# A nanobody interface on a Solobacterium DUF3781 protein

The target is a DUF3781 domain-containing protein from Solobacterium, and the sequence used here may be just one domain of it. The binding site is a mostly helical surface that mixes aromatic and aliphatic side chains with charged ones. The binder is a 119-residue nanobody, whose three variable loops are called CDR1, CDR2 and CDR3.

Target sequence: MNCSKYHWWGNDDDWKECIERYAKDVKEILSHNTKILKNETIEKFLLNIDNINVTSEGRIRIKESLNLNLEDVVEYCKNKISDKNCKISREGKNWICITDDIKILVNACSYMIVSAKKR

Starting nanobody: QVQLVESGGGLVQAGGSLRLSCGASGTISLILAYGWYRQASGKQRELVASIVLMRGSNYADSVKGRFTISRDNAKNTVYLQMNSLKPEDTAVYYCKAYDIGEEENTWYWGQGTQVTVSS

Predicted starting complex, target first:
């Protein structure tokens, strides 16, 4: 069954299968990002990923930096961070999320996107 | 093993509100997804709301805009806020959760809580 990462809604059987397939992706993310961090884990960060946000000014800067025509910069960054190839680490007060094409910094306390830039 | 216990059901007049809770207890690893299902007398059980780690929430068309699913990961609890209730919402409501561990992934069901909406 074809289950897109953007289509979590379907009939009951499709939902169950999509969640089971998604579990493999989540386990890959956790396996790829295995660092143990003081008082915080990559698992905890991902559990709270829906809390990330951006200021109005940050939205404009990120759209310009990434040359995006998207309305939802936050959703774009969430999808990049949730990609199984995204390498997540902690540096100081920020989560460092590195994909094939961009680097995203998220403040670990406030969950505000500090920057998102092309690599 | 994980046990799911629903609460908050009851009798309410049309137009009213109820908040359902589903507490997860036992040996919990990582609950990837929660779903709220309902089953009206003589009908098939249907998924009405879901919340998935790093993917947000989804709703059946029949409840969209009236129901809100949320989760409190610290309490291992999922909620369903039901507003503008209609007699057609009368059903037994069940929570469902997918716990993913290192060796096995397991779906769990609650026992259900009755919601009755009088006209």
């Amino acid at each position: 069954m074809n289950c897109s990462k953007y289509h979590w809604w379907g009939n009951d059987d499709d939902w169950k299968e999509c969640i089971e397939r998604y579990a493999k992706d989540v386990k890959e993310i956790l396996s790829h990002n295995t660092k143990i961090l003081k008082n915080e884990t990559i698992e905890k960060f991902l559990l709270n990923i829906d809390n990330i946000n951006v200021t109005s000014e940050g939205r404009i800067r990120i759209k310009e930096s990434l040359n995006l025509n998207l309305e939802d910069v936050v959703e774009y960054c969430k999808n990049k961070i949730s990609d199984k190839n995204c390498k997540i680490s902690r540096e100081g007060k920020n989560w460092i999320c590195i994909t094939d094409d961009i680097k995203i910094l998220v403040n670990a306390c406030s969950y505000m996107i500090v920057s998102a830039k092309k690599r | 093993q994980v046990q799911l216990v629903e609460s908050g059901g009851g009798l309410v007049q049309a137009g009213g509100s109820l908040r359902l809770s589903c507490g997860a207890s036992g040996t919990i690893s990582l609950i990837l997804a929660y779903g709220w299902y309902r089953q009206a007398s003589g009908k098939q059980r249907e998924l009405v709301a879901s919340i998935v780690l790093m993917r947000g929430s989804n709703y059946a068309d029949s409840v969209k805009g009236r129901f809100t699913i949320s989760r409190d990961n610290a309490k291992n609890t999922v909620y369903l806020q039901m507003n503008s209730l209609k007699p057609e919402d009368t059903a037994v409501y069940y929570c469902k959760a997918y716990d993913i561990g290192e060796e096995e992934n397991t779906w769990y069901w609650g026992q259900g809580t009755q919601v009755t909406v009088s006209s």

Residues are numbered sequentially along each chain, without an antibody numbering scheme. All structures and binding effects here are a prediction model's plausible guesses, and none is measured. Each mutant is made from, and compared with, the best design so far, called the parent sequence. All changes are in the binder.

## CDR1 and CDR2 against the target

We begin with L53N in CDR2. Binder Leu53 lies against target Leu47, and its backbone forms a hydrogen bond with target Tyr22. The mutant is predicted to bind worse and is set aside. It has no reliable placement on the target, so there are no new contacts to inspect. Asparagine keeps the same backbone groups, which suggests that the trouble is a polar amide replacing a hydrophobic contact.

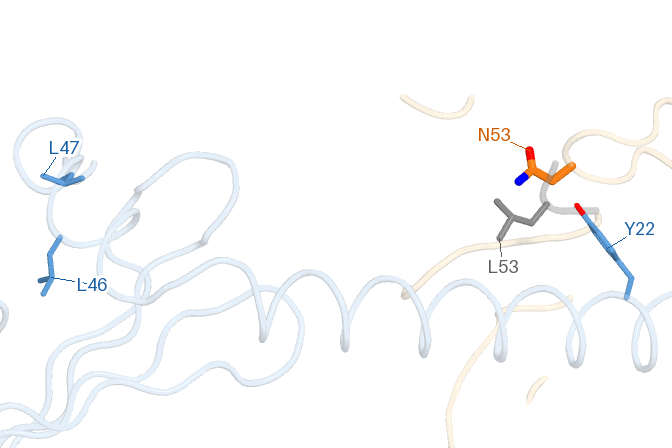
L53N with target Tyr22, Leu46 and Leu47, showing the old side chain in gray, the new one in orange and target residues in blue. These views use one predicted model apiece and draw its polar contacts as dashes; the text counts only contacts that most of the models share.

S29K/N58A alters two residues with only glancing contacts: Ser29 in CDR1 with target Glu43, and Asn58 in CDR2 with target Trp8. The result is a large predicted gain, and this becomes the parent sequence. Lys29 rests against Glu43 and forms a salt bridge with it, while Ala58 sits against target Trp9.

Elsewhere, the backbone of binder Met54 gains a hydrogen bond to target Asp50, and binder Arg55 gains one to target Ser82. Binder Tyr98 shifts from target Glu20 to Ala23, and binder Asn105 loses its hydrogen bond to target Lys27. A charge pair and a small nonpolar group beside an aromatic ring are both plausible benefits, but this mutant cannot separate them.

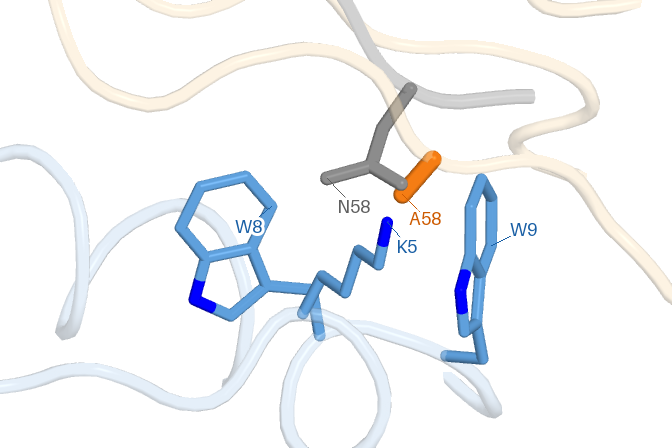
N58A with target Lys5, Trp8 and Trp9.

L32I changes the shape of a CDR1 side chain that touches target Tyr22, Ala23 and Val26. This mutant is a better predicted binder and is carried forward. Ile32 contacts target Ile19 and Ala23, while binder Leu53 now reaches target Asp50 and framework Asn73 forms a hydrogen bond with that aspartate. Isoleucine branches closer to the backbone than leucine does, which may seat the nanobody more favorably along the helix.

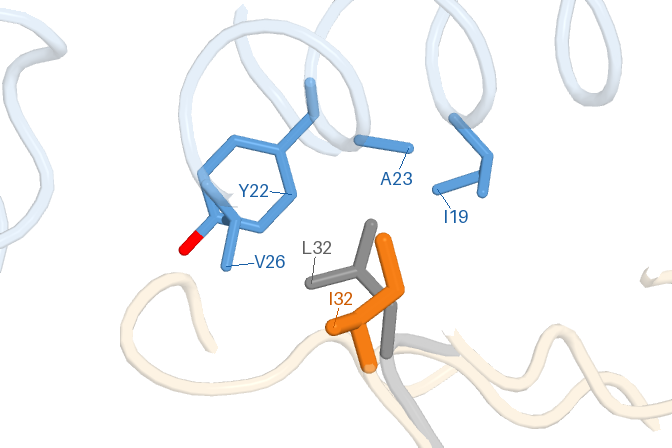
L32I with target Ile19, Tyr22, Ala23 and Val26.

## Around target Trp15 and Tyr22

In G35E/R55A, the glycine being replaced only grazes target Trp15, whereas the arginine lies against target Tyr6 and Tyr22 and hydrogen-bonds to Ser82. The pair is predicted to bind much worse, so the parent sequence stays. No dependable complex emerges. Glutamate may force bulk and charge beside the tryptophan, and alanine cannot supply the arginine's reach or its side-chain hydrogen bond. Either could be responsible.

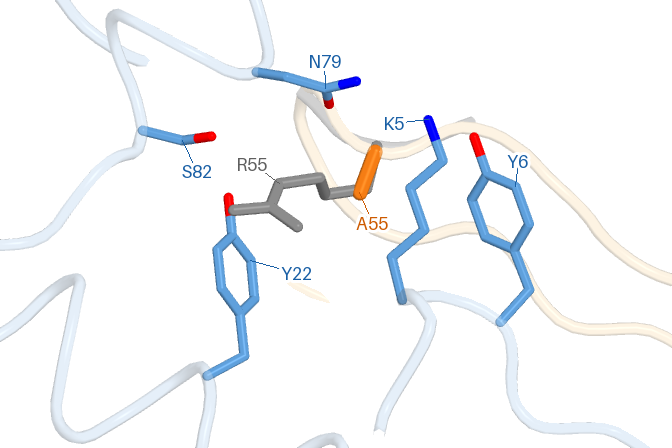
R55A, overlaid on the parent sequence's pose, with target Lys5, Tyr6, Tyr22, Asn79 and Ser82.

S50Y/G101Q enlarges two small residues. Binder Ser50 touches target Trp15 and forms a hydrogen bond with it, while Gly101 in CDR3 has no persistent target contact. These changes are expected to hurt badly and are dropped. The binding mode becomes uncertain. A tyrosine ring may not fit where serine meets Trp15, although losing glycine's flexibility could also disturb CDR3.

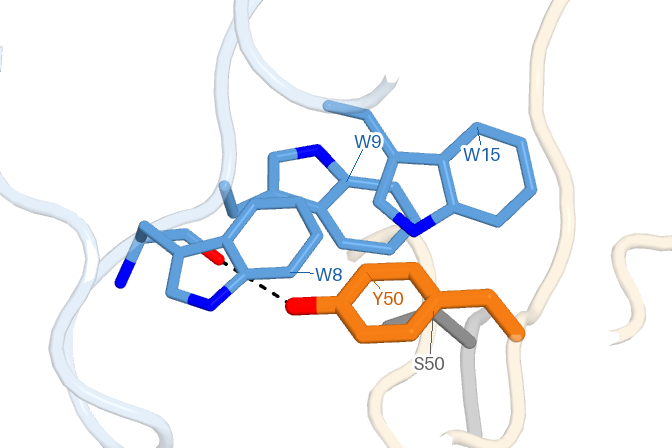
S50Y with target Trp8, Trp9 and Trp15.

R55K/N105K again replaces the arginine that meets target Tyr6, Tyr22 and Ser82, along with an asparagine that now has no lasting contact. The combination is predicted to stabilize the complex and becomes the parent sequence. Lys55 gives up Tyr6, stays against Tyr22, and forms hydrogen bonds with target Asn79 and Ser82. Binder Ile32 adds target Tyr22 and Val26 to its contacts.

Lysine seems well suited to laying its hydrocarbon chain along a ring while its amino group reaches polar partners. Lys105 makes no regular contact, but it could act through overall charge or loop shape, so the credit remains undivided.

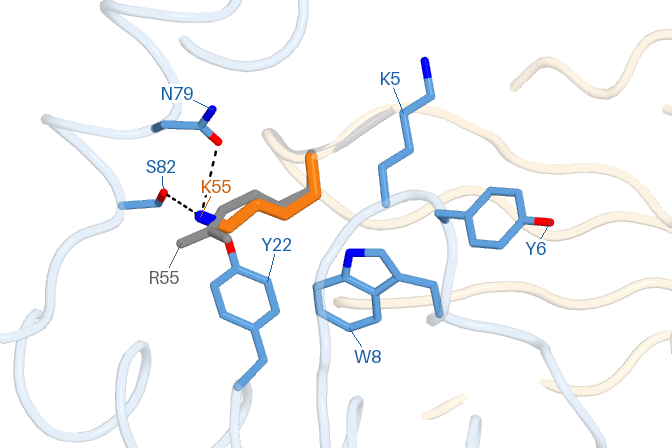
R55K with target Tyr6, Tyr22, Asn79 and Ser82.

A33M/K55E replaces binder Ala33, which nestles against target Trp15 and Ile19, and Lys55, with its links to target Tyr22, Asn79 and Ser82. A large predicted loss follows, and neither change is kept. The model cannot settle on a bound arrangement. Methionine may crowd a space that alanine already fills, while glutamate reverses the charge at position 55 and cannot donate hydrogen bonds as lysine does.

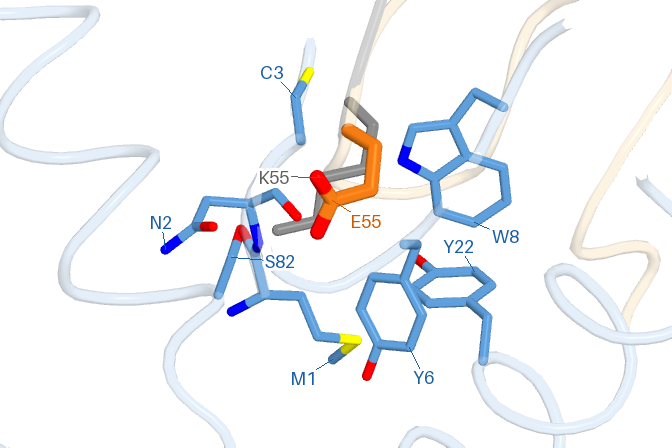
K55E with target Tyr6, Trp8, Tyr22 and Ser82.

## Along the helix from target Ile19 to Lys27

Y98E/E103R rearranges charge in CDR3. Binder Tyr98 covers target Ile19 and Ala23, and Glu103 just brushes target Lys27. This is a far poorer predicted binder, so the parent sequence is unchanged. With no trustworthy structure, we can only reason from chemistry. Glutamate puts a negative charge where a ring covered a nonpolar patch, close to target Glu20, and arginine may repel Lys27.

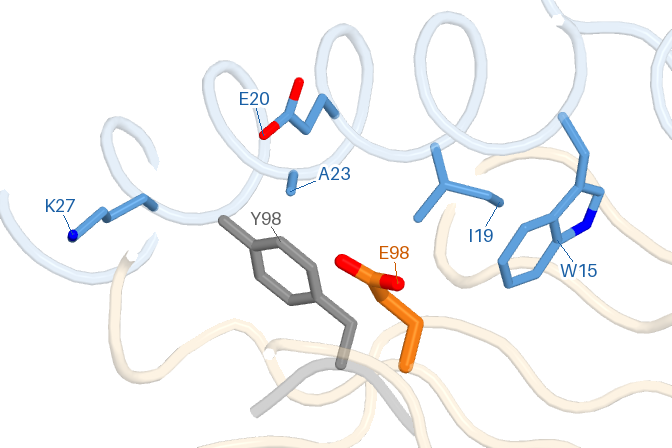
Y98E with target Ile19, Glu20, Ala23 and Lys27.

G35Q/I100V replaces the glycine at the edge of target Trp15 and shortens binder Ile100, which leans on target Val26 and Lys27. The mutant is predicted to bind far worse and is discarded. Its position on the target is unresolved. Glutamine is neutral, so if position 35 is at fault both here and with glutamate, size is a likelier cause than charge. The trimmed hydrophobic contact at position 100 may also contribute.

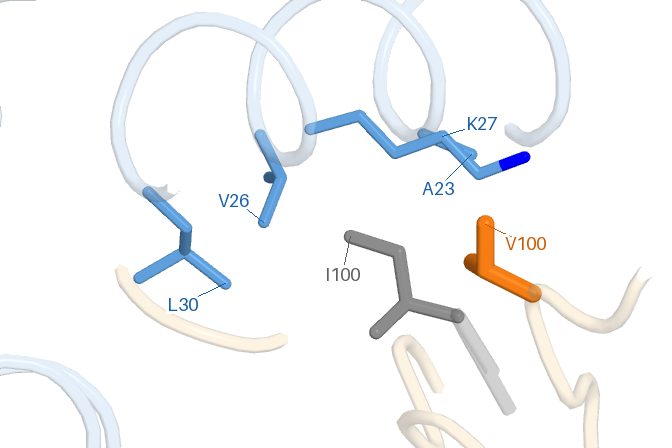
I100V with target Ala23, Val26 and Lys27.

I32L restores the starting leucine where isoleucine now spans target Ile19, Tyr22, Ala23 and Val26. The reversal is expected to hurt, and Ile32 stays. Leucine keeps the other neighbors but loses Ile19. Binder Leu53 picks up target Leu46, and Ile100 picks up target Ala23. However, binder Leu53 and Asn73 both lose target Asp50, and Lys55 loses target Asn79. Together with the earlier L32I result, this suggests that branching at position 32 influences how distant parts of the interface line up.

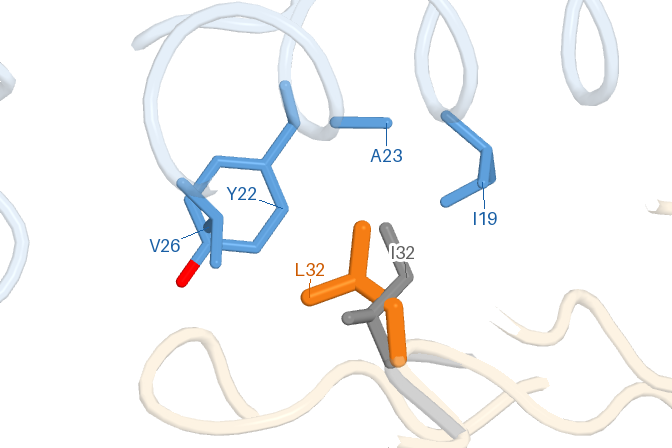
I32L with target Ile19, Tyr22, Ala23 and Val26.

## Around target Leu47

G35Y/L53I puts a ring on the glycine near target Trp15 and reshapes Leu53, which contacts target Leu47 and Asp50 and bonds to Tyr22 through its backbone. The pair is predicted to destabilize the complex severely and is not kept. No convincing docked structure results. Tyrosine fits the idea that position 35 has little room, but every replacement of Gly35 comes with a second change. Here, isoleucine's different branching could also be to blame.

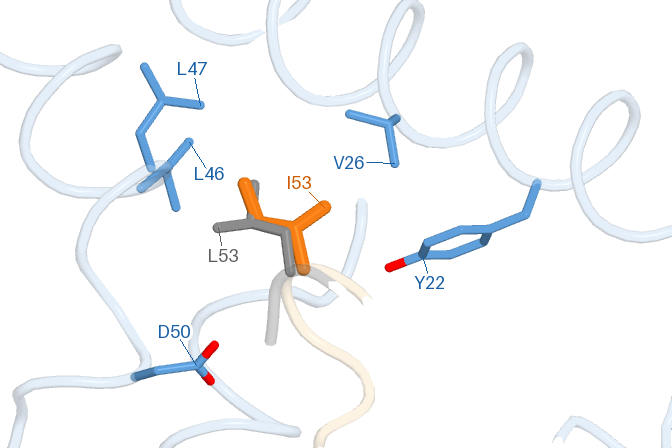
L53I with target Tyr22, Leu46, Leu47 and Asp50.

L30V shortens a CDR1 leucine that rests on target Glu43 and Leu47. The predicted loss is large, and the parent sequence keeps its leucine. Val30 still touches both residues, and binder Tyr98 regains target Glu20. Yet binder Leu53 and Asn73 let go of target Asp50, and Lys55 no longer bonds to target Asn79. The shorter side chain may shift how the nanobody sits. The same contacts disappear with I32L at a smaller predicted cost, so they do not fully explain this result.

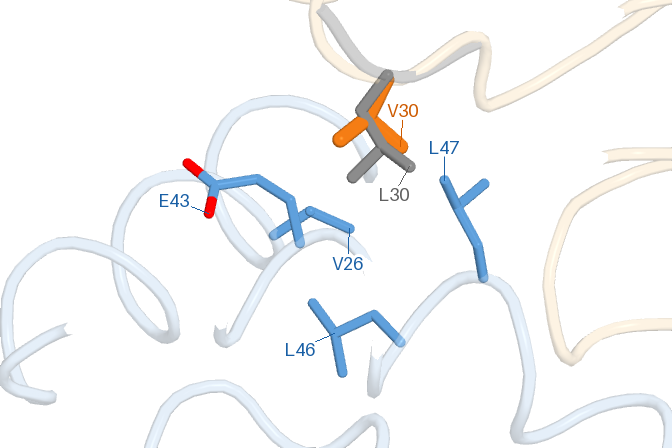
L30V with target Val26, Glu43, Leu46 and Leu47.

L53A cuts the leucine lying against target Leu47 and Asp50 down to a methyl group. This mutant is predicted to bind much worse and is left behind. It yields no reliable bound structure. Alanine could in principle still make the backbone hydrogen bond to target Tyr22, so the missing side chain is the likely cause. Taken with L53N, the result suggests that this position needs both bulk and hydrophobic character.

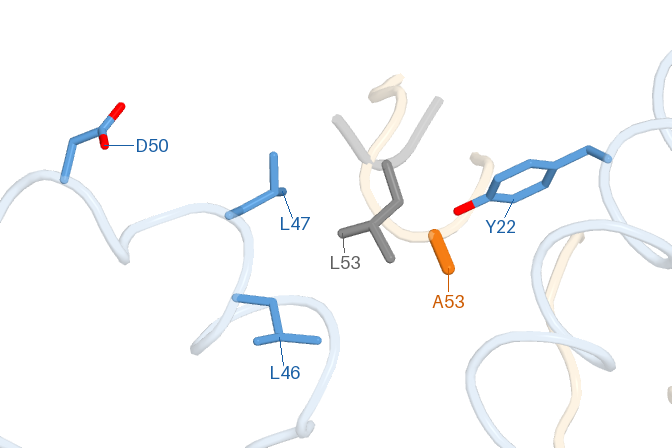
L53A with target Tyr22, Leu46, Leu47 and Asp50.

## The flanks of the interface

Y59A removes a CDR2 ring that only skims target Trp9. Predicted binding is essentially unchanged, and the parent sequence retains its tyrosine. Ala59 has no consistent target contact. The ring's light touch apparently adds little, a reminder that a large residue near an interface need not support it.

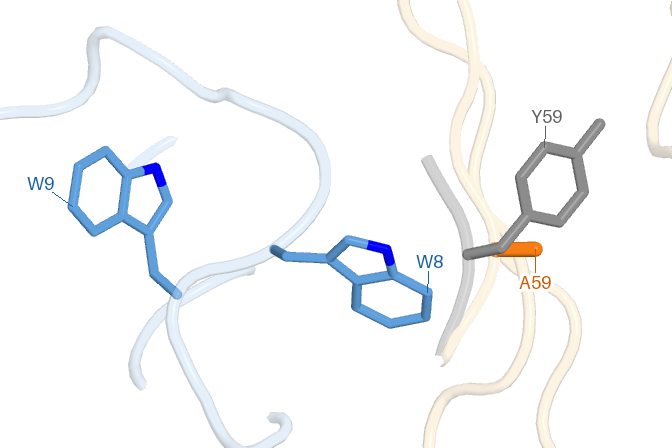
Y59A with target Trp8 and Trp9.

W107L replaces a CDR3 tryptophan that spreads across target Trp15, Lys16 and Ile19 and forms a hydrogen bond with Glu20. The change produces a far poorer predicted binder and is not adopted. The modelled binding mode is no longer dependable. Leucine is hydrophobic too, but it lacks the broad indole face and the ring NH, and both probably matter here.

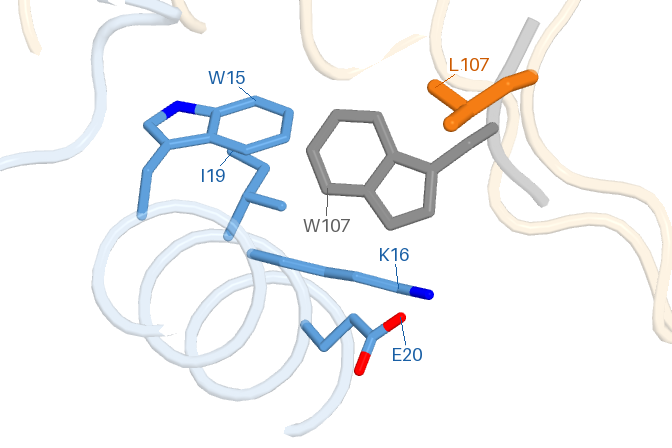
W107L with target Trp15, Lys16, Ile19 and Glu20.

K29S/I32L returns two CDR1 positions to their starting residues. Lys29 forms the salt bridge with target Glu43, and Ile32 lies across target Ile19, Tyr22, Ala23 and Val26. The mutant is predicted to bind worse, so the parent sequence stands.

Ser29 makes only faint contact with Glu43, and Leu32 again misses Ile19. Binder Leu30 and Leu53 gain target Leu46, and Ile100 gains target Ala23, but the links from Leu53 and Asn73 to target Asp50 and from Lys55 to target Asn79 vanish. Since I32L alone also gives a predicted loss, this comparison does not establish what the salt bridge is worth.

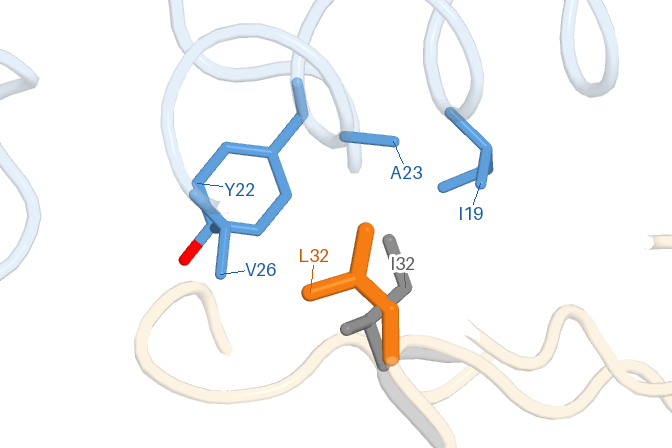
I32L, as part of K29S/I32L, with target Ile19, Tyr22, Ala23 and Val26.

## The whole complex

The best design carries S29K/L32I/R55K/N58A/N105K. It is predicted to bind far better than the starting nanobody, and its interface is modelled with confidence.

Final nanobody: QVQLVESGGGLVQAGGSLRLSCGASGTIKLIIAYGWYRQASGKQRELVASIVLMKGSAYADSVKGRFTISRDNAKNTVYLQMNSLKPEDTAVYYCKAYDIGEEEKTWYWGQGTQVTVSS

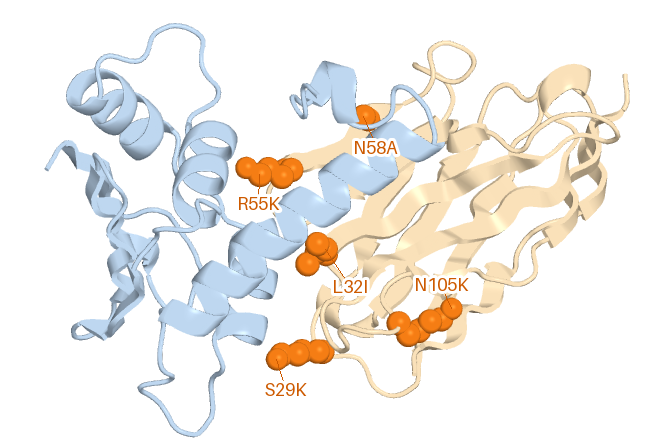
The whole final complex, with the target in pale blue, the binder in pale orange and side chains that differ from the start as orange spheres.

## What this target wants from a binder

The predictions favor closely fitted hydrophobic cover for the target helix running through Trp15, Ile19, Tyr22, Ala23 and Val26, and for nearby Leu47. Single changes give the clearest evidence: the binder does best with leucine at positions 30 and 53, isoleucine at 32 and tryptophan at 107, where the ring also bonds to target Glu20. Paired changes suggest, less firmly, keeping Tyr98 and Ile100 along the helix and small residues at 33, 35 and 50 near target Trp15.

Around this core, the favored design places Lys29 by target Glu43, Ala58 against target Trp9, and Lys55 along target Tyr22 toward Asn79 and Ser82, though none of these is tested alone. Binder Tyr37 and Lys96 meet target Asp12, and Asn73 and the Met54 backbone meet target Asp50, but these binder positions are never varied. Position 59 tolerates losing its ring.

The predictions argue against shrinking the main hydrophobic side chains or making them polar, against crowding target Trp15, and tentatively against acidic residues at binder positions 55 and 98. Even swaps among leucine, isoleucine and valine deserve care, because this surface appears to select for shape as well as hydrophobicity.